# Redesigning a minibinder against CheD

The target is the bacterial probable chemoreceptor glutamine deamidase CheD.

Target sequence: MESKILRVGMADAKVTKSPGILTTIGLGSCVGIVLYDPIAKVAGLVHIMLPYSNKISDNSNKLKFADTGIEILIEEMLKEGANPKRLISKLAGGAQMFSSKINSDIMNIGERNVIATKEVLKKLGIPIVAEDTGGNYGRTIEFYSEDGRLLVKTIGHGVKYI

Starting binder sequence: MSKFLEKFNKKEQKKVLKNHKKYKKGKKAKSIVAQAWALGKIDEISDLAGVAPDKDYEEFLEQ

Folding the sequences together gives this model.
Amino acid sequence: MESKILRVGMADAKVTKSPGILTTIGLGSCVGIVLYDPIAKVAGLVHIMLPYSNKISDNSNKLKFADTGIEILIEEMLKEGANPKRLISKLAGGAQMFSSKINSDIMNIGERNVIATKEVLKKLGIPIVAEDTGGNYGRTIEFYSEDGRLLVKTIGHGVKYI
Amino acid sequence: MSKFLEKFNKKEQKKVLKNHKKYKKGKKAKSIVAQAWALGKIDEISDLAGVAPDKDYEEFLEQ
Repeated sequence: MESKILRVGMADAKVTKSPGILTTIGLGSCVGIVLYDPIAKVAGLVHIMLPYSNKISDNSNKLKFADTGIEILIEEMLKEGANPKRLISKLAGGAQMFSSKINSDIMNIGERNVIATKEVLKKLGIPIVAEDTGGNYGRTIEFYSEDGRLLVKTIGHGVKYI
Repeated sequence: MSKFLEKFNKKEQKKVLKNHKKYKKGKKAKSIVAQAWALGKIDEISDLAGVAPDKDYEEFLEQ
């Protein structure tokens, strides 16, 4: 049986069941947040770009933000048979793409995205079992719902599974 | 033409420039949402084109 590949865009979320594959590209300061029920083999991916929705008046797309994006992703995974008490997470992204002091407004938005993501997941009791965050390079990821591996491709820095 | 932009084909260049304009508008307006969105779009185009972010990218964004 051929695996179905679902591409998750910026400020977007998708859910799949085994043997589906979730992928997203262009993870600079954005964070790819994978949630996975390893028993039900239900996987979700959200590509968030900002830390918290409650600090922004223009928040019409809730999938932009770590707090509301994770919440929506979980709701969609439960509809597909995931058990919230079994969820684990893998993270990638949150880079600082610029040298220091280019633009203080967004200088450490990648770090802030990672911190917000970890705070939200901790409150929900969802363990982060792997991460490839930070640095100063972009990432592409592929998550395999069949076995729970996360492929991380870093332009100019190779490929690894986490 | 900037060194970063030269790494893309004509279709890609148009998309990068469109989003660079949006980035600059967001910066002038002090909108972190607009800046983050535009940068994310450029990152997607770069990944699809196989163009790594580097010093040329940083210099391009400041123009």

All structures and binding effects described here are computed, not measured.

## Design 1: A36P+L61M

The A36P+L61M change is predicted to hurt binding severely, so the starting binder remains the reference. There, binder Ala36 rests on target Leu50, and binder Leu61 on target Phe98. The variant cannot be placed reliably. Proline probably disrupts helix 2, though its effect is not separated from that of L61M.

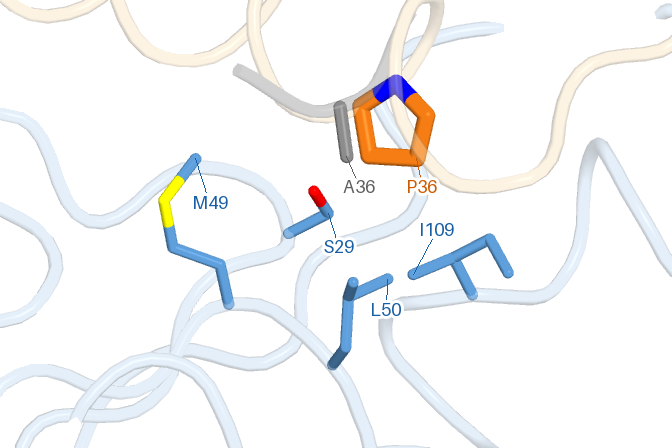
A36P near target Ser29, Met49, Leu50 and Ile109, with the old side chain gray, the new one orange and target residues blue. The close-ups each come from a single predicted structure, whose polar contacts are dashed; the description keeps to bonds found in a majority of the models.

## Design 2: G40Y+E58Y

Against the reference, G40Y+E58Y likely loses heavily on predicted binding and is dropped. Binder Gly40 only grazes target Met10, while binder Glu58 hydrogen-bonds to the backbone and side chain of target Ser99. No dependable complex emerges with the tyrosines. A ring may not fit where glycine sits, or the Ser99 bonds may be lost.

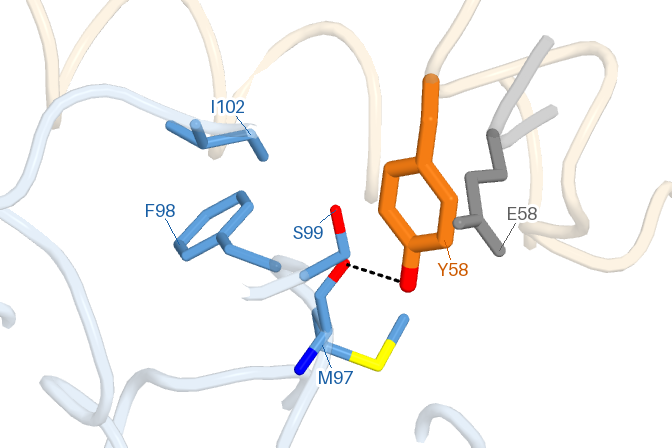
E58Y beside target Met97, Phe98, Ser99 and Ile102.

## Design 3: Q35M+E44Q

In silico, Q35M+E44Q should leave affinity about the same, and the reference stands. Binder Met35 keeps glutamine's contact with target Ile106 but loses its hydrogen bond to target Asn103. Binder Gln44 lies against target Met10 and Ile25, without glutamate's bond to the Met10 backbone. Neither bond appears essential, unless opposing effects cancel.

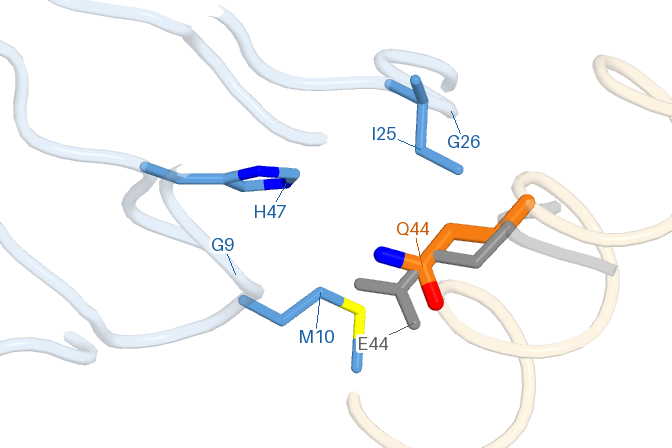
E44Q with target Gly9, Met10, Ile25, Gly26 and His47.

## Design 4: Y23W+K41R

Y23W+K41R, compared with the reference, is predicted to preserve affinity and is not adopted. Binder Tyr23 only brushes target Ile106, whereas tryptophan settles against target Ile106 and Met107. Binder residue 41 meets target Met10 as either lysine or arginine. The added aromatic surface brings no evident benefit in this pairing.

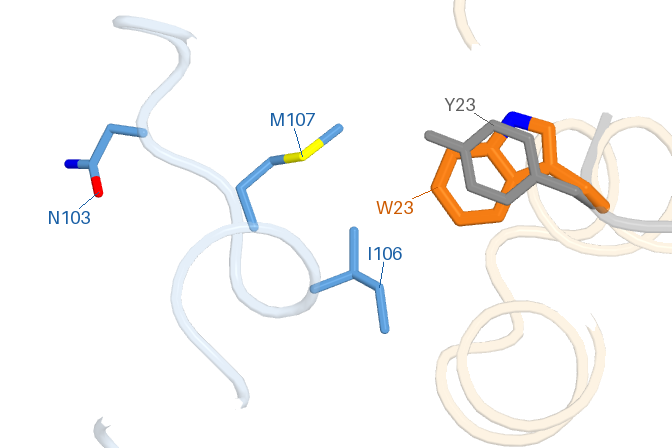
Y23W near target Asn103, Ile106 and Met107.

## Design 5: E44N

The E44N change is expected to hurt binding badly and is discarded. Binder Glu44 lies along target Ile25 and hydrogen-bonds to the target Met10 backbone; with asparagine, the binder has no trustworthy placement. Since glutamine is tolerated in design 3, shorter reach or asparagine's weaker helix preference is a likelier cause than lost charge.

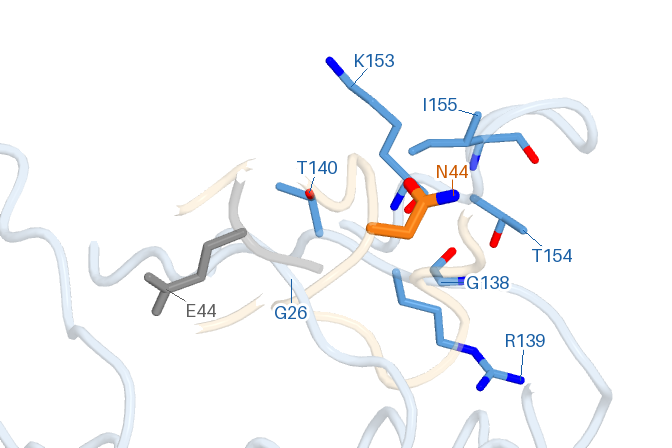
E44N laid onto the reference pose, with target Gly26, Gly138, Thr140 and Ile155.

## Design 6: Q35W

Against the reference, Q35W likely loses by a wide margin on computed binding and is set aside. Binder Gln35 hydrogen-bonds to target Asn103 and touches target Ile106, but the variant's binding geometry is uncertain. Methionine gives up that bond without apparent harm in design 3, which points to tryptophan's rigid bulk as the difficulty.

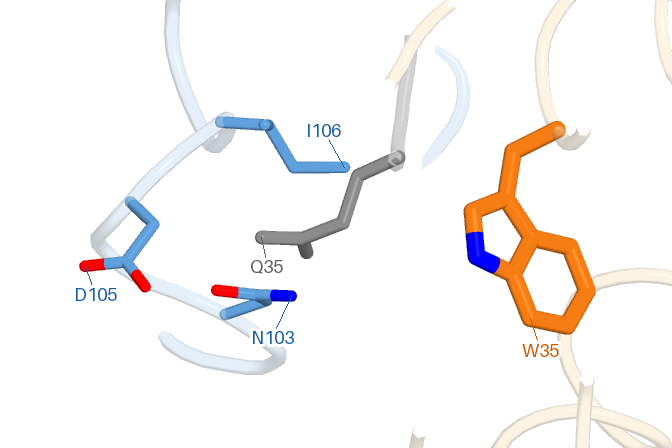
Q35W superimposed on the reference pose, near target Asn103, Asp105 and Ile106.

## Design 7: L48E+P53T

In silico, L48E+P53T should raise affinity, and this design becomes the reference. Binder Glu48 retains leucine's contact with target Ile25. In the binder loop, Thr53 stays against target Met97 and adds a hydrogen bond to the target Gly138 backbone. Binder Tyr57 also comes to rest on Met97. Threonine, unlike proline, can donate hydrogen bonds and may anchor the loop, but neither replacement is tested alone.

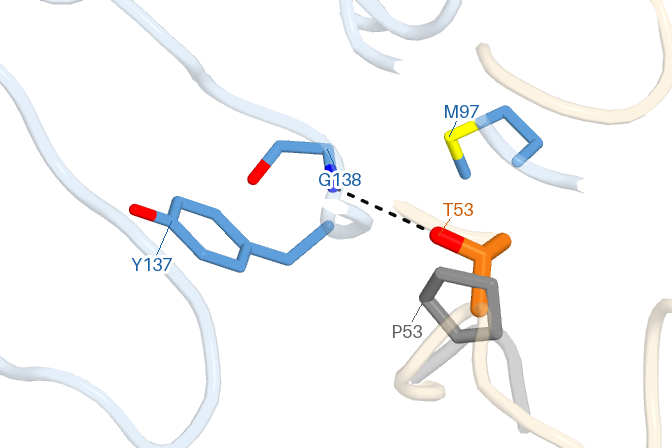
P53T beside target Met97, Tyr137 and Gly138.

## Design 8: D47A

D47A, compared with the reference, is predicted to enhance affinity and is carried forward. Binder Asp47 touches target Ile25 and Gly26 and hydrogen-bonds to target Thr140 and the Gly26 backbone. Alanine keeps only the Ile25 contact, so contacts alone do not explain the gain. Stripping water from the carboxylate may cost more than its bonds return, and alanine also suits a helix better.

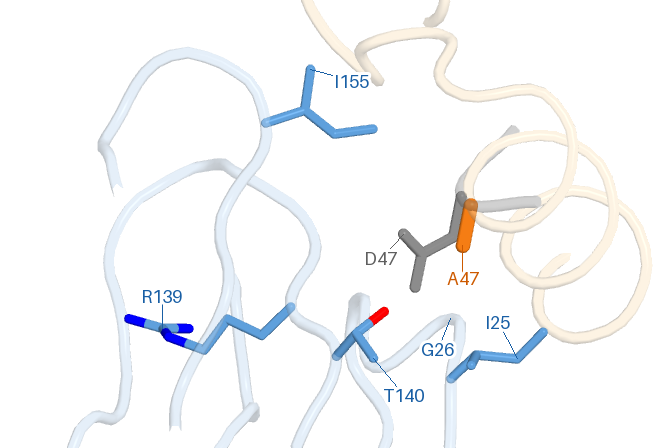
D47A with target Ile25, Gly26, Arg139, Thr140 and Ile155.

## Design 9: Y23F

The Y23F change is modelled as roughly neutral for binding, leaving the reference in place. Binder Tyr23 skims target Phe98 and Ile106, and phenylalanine skims only Phe98. The hydroxyl seems to contribute little in this design.

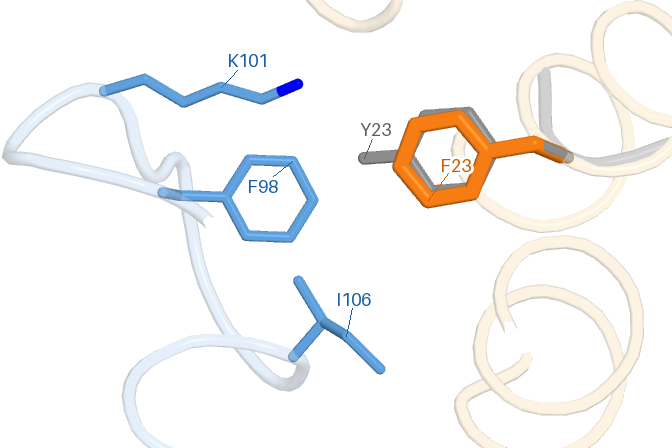
Y23F near target Phe98, Lys101 and Ile106.

## Design 10: D43H+G50V

Against the reference, D43H+G50V likely suffers a large loss in predicted binding and is rejected. Binder Asp43 sits against target Gly26, and binder Gly50 lightly contacts target Ile155. The variant yields no credible bound arrangement. Histidine may crowd the target backbone, or the binder loop may need glycine's flexibility.

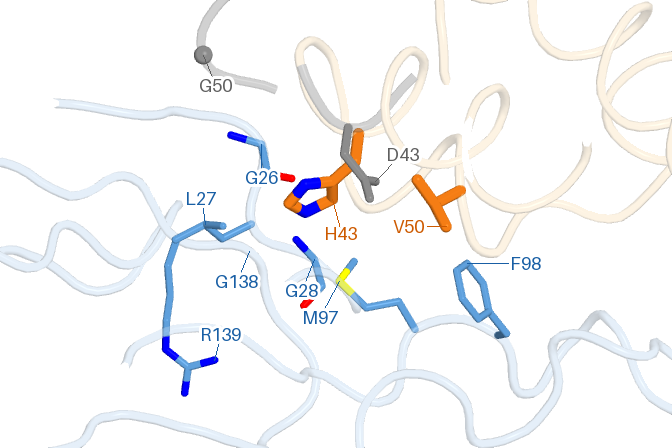
D43H+G50V with target Gly26, Leu27, Met97, Phe98 and Gly138.

## Design 11: A47V+E58L

In silico, A47V+E58L should lower affinity sharply, so neither replacement is kept. Binder Val47 trades alanine's contact with target Ile25 for target Gly26 and Ile155. Binder Leu58 still meets target Phe98 but loses glutamate's hydrogen bonds to target Ser99. The bond from binder Thr53 to target Gly138 also disappears. Losing these polar anchors plausibly matters, although valine may share the blame.

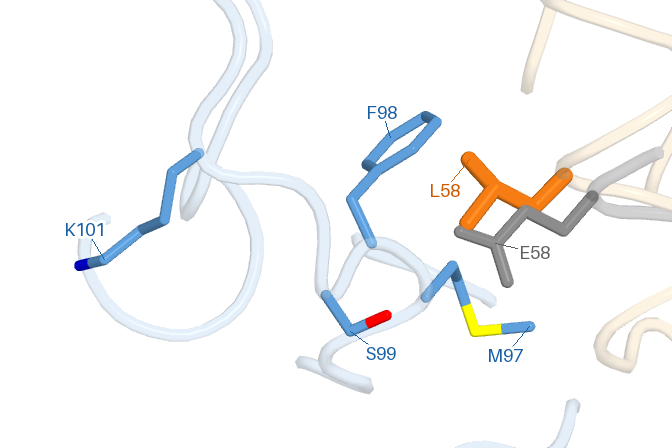
E58L beside target Met97, Phe98, Ser99 and Lys101.

## Design 12: A47L

A47L, compared with the reference, is predicted to reduce affinity, so alanine stays. Binder Leu47 leaves target Ile25 and reaches target Gly26, Gly138, Arg139 and Ile155. Farther along helix 2, binder Ile32 loses target Ile106. The larger side chain may act as a wedge, adding local contacts while shifting the helix.

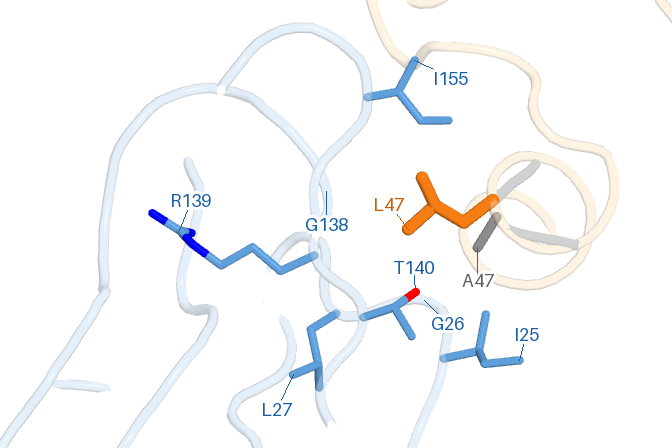
A47L among target Ile25, Gly26, Gly138, Arg139 and Ile155.

## Design 13: Y23R

The Y23R change is computed to hurt binding greatly and is dropped. Binder Tyr23 has only marginal contact with target Phe98 and Ile106, yet arginine leaves the complex unresolved. Those contacts hardly explain the loss. Because phenylalanine and tryptophan are tolerated, an aromatic ring here may support the binder's own fold.

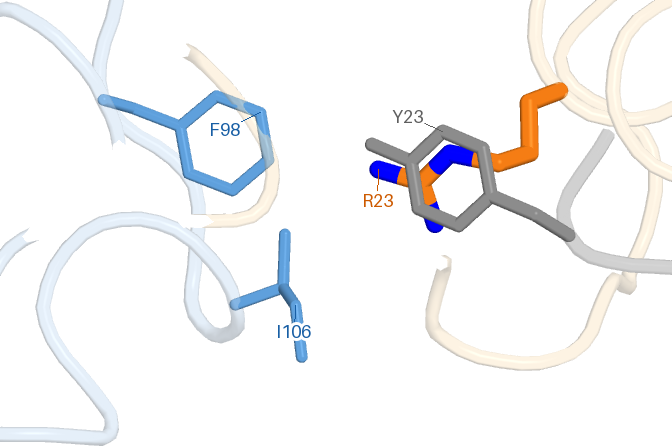
Y23R laid onto the reference pose, near target Phe98 and Ile106.

## Design 14: V33N+Q35W

Against the reference, V33N+Q35W likely loses on modelled binding and is not retained. Binder Val33 touches target Leu50 and Lys64; asparagine instead hydrogen-bonds to Lys64 and the target Asp58 backbone. Binder Trp35 keeps target Ile106 and adds target Ile109. Meanwhile, binder Ile32 and Ala36 lose target Ile106 and Leu50, respectively. The new contacts apparently fail to repay the disturbed hydrophobic packing, and either replacement could be responsible.

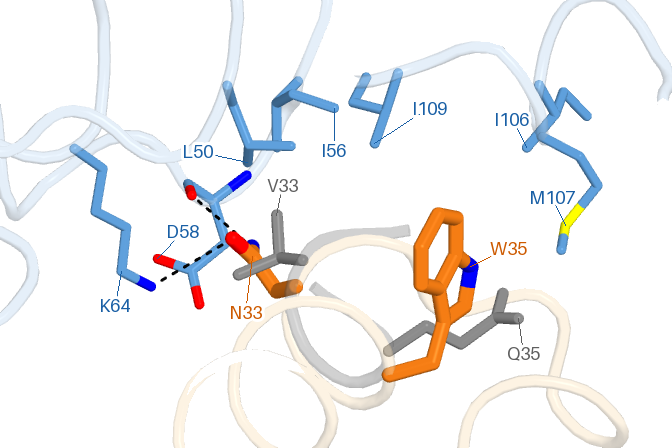
V33N+Q35W with target Leu50, Asp58, Lys64, Ile106 and Ile109.

## Design 15: A36V

In silico, A36V should raise affinity, making this design the reference. Where binder Ala36 meets target Leu50, valine engages target Met49 and Ile106, probably filling hydrophobic space more fully while keeping the helix hydrogen bond that proline lacks.

Nearby contacts also shift. Binder Tyr23 gains a hydrogen bond to target Asn103, and binder Lys27 touches Asn103 and bonds to the target Ile102 backbone. Binder Ile32 and Val33 release target Leu50, and binder Trp37 releases target Lys64.

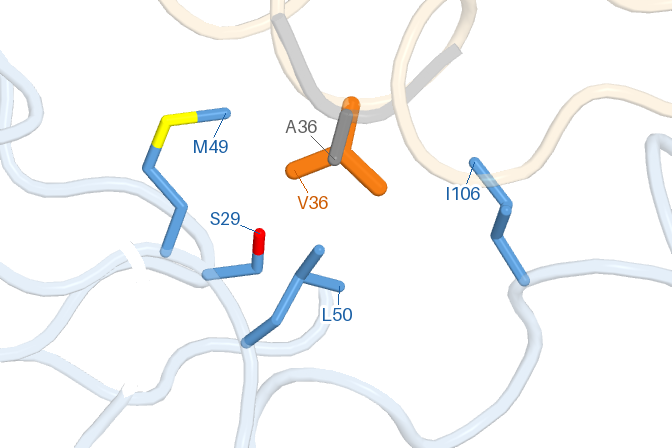
A36V near target Ser29, Met49, Leu50 and Ile106.

## Design 16: L61I+E62L

L61I+E62L, compared with the reference, is predicted to enhance affinity and is adopted. Binder Ile61 maintains leucine's contact with target Phe98. Binder Leu62 keeps glutamate's contact with target Ile102 and also reaches Phe98, while binder Tyr57 picks up target Met97 and Phe98. A more hydrophobic face on helix 3 plausibly suits this nonpolar patch, though the credit cannot be divided between the replacements.

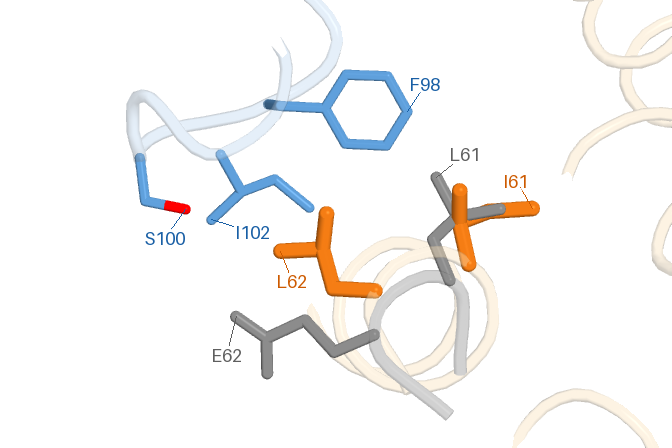
L61I+E62L beside target Phe98, Ser100 and Ile102.

## Final design

Design 16 is the best overall. It carries A36V+D47A+L48E+P53T+L61I+E62L and is predicted to bind far better than the starting binder.

Final sequence: MSKFLEKFNKKEQKKVLKNHKKYKKGKKAKSIVAQVWALGKIDEISAEAGVATDKDYEEFILQ

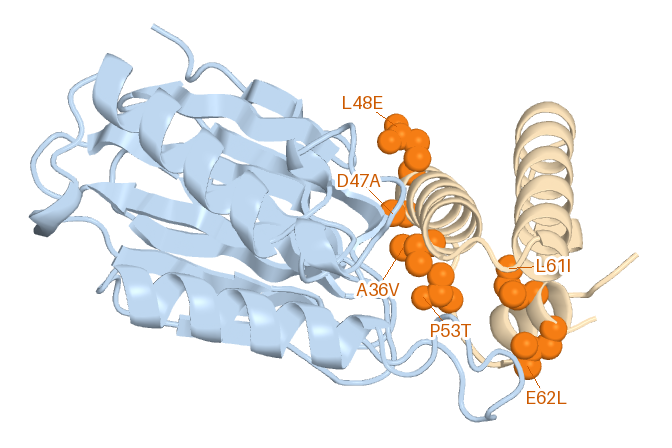
The whole final complex, with the target pale blue, the binder pale orange and side chains that differ from the start as orange spheres.

## What CheD wants from a binder

On binder helix 2, the predictions favor a close-fitting hydrophobic face. Binder Val36 sits among target Met49, Leu50 and Ile106, flanked by the unchanged binder Ile32, Trp37 and Leu39. Near target Ile25, they favor a small alanine at binder position 47 and the length of glutamate or glutamine at 44. Binder Glu48 forms a salt bridge with target Arg7 in the final model.

Beyond that helix, the favored designs combine polar anchors with nonpolar cover. Binder Thr53 bonds to the target Gly138 backbone and binder Glu58 to target Ser99, while binder Tyr57, Ile61 and Leu62 surround target Phe98. Binder position 23 does best when aromatic.

In the binder, the predictions argue against arginine at 23, tryptophan at 35, asparagine at 44 and leucine at 47. Asparagine at 33, proline at 36, histidine at 43, larger residues at Gly40 or Gly50, and loss of Glu58 also look unfavorable, though that evidence comes only from paired replacements.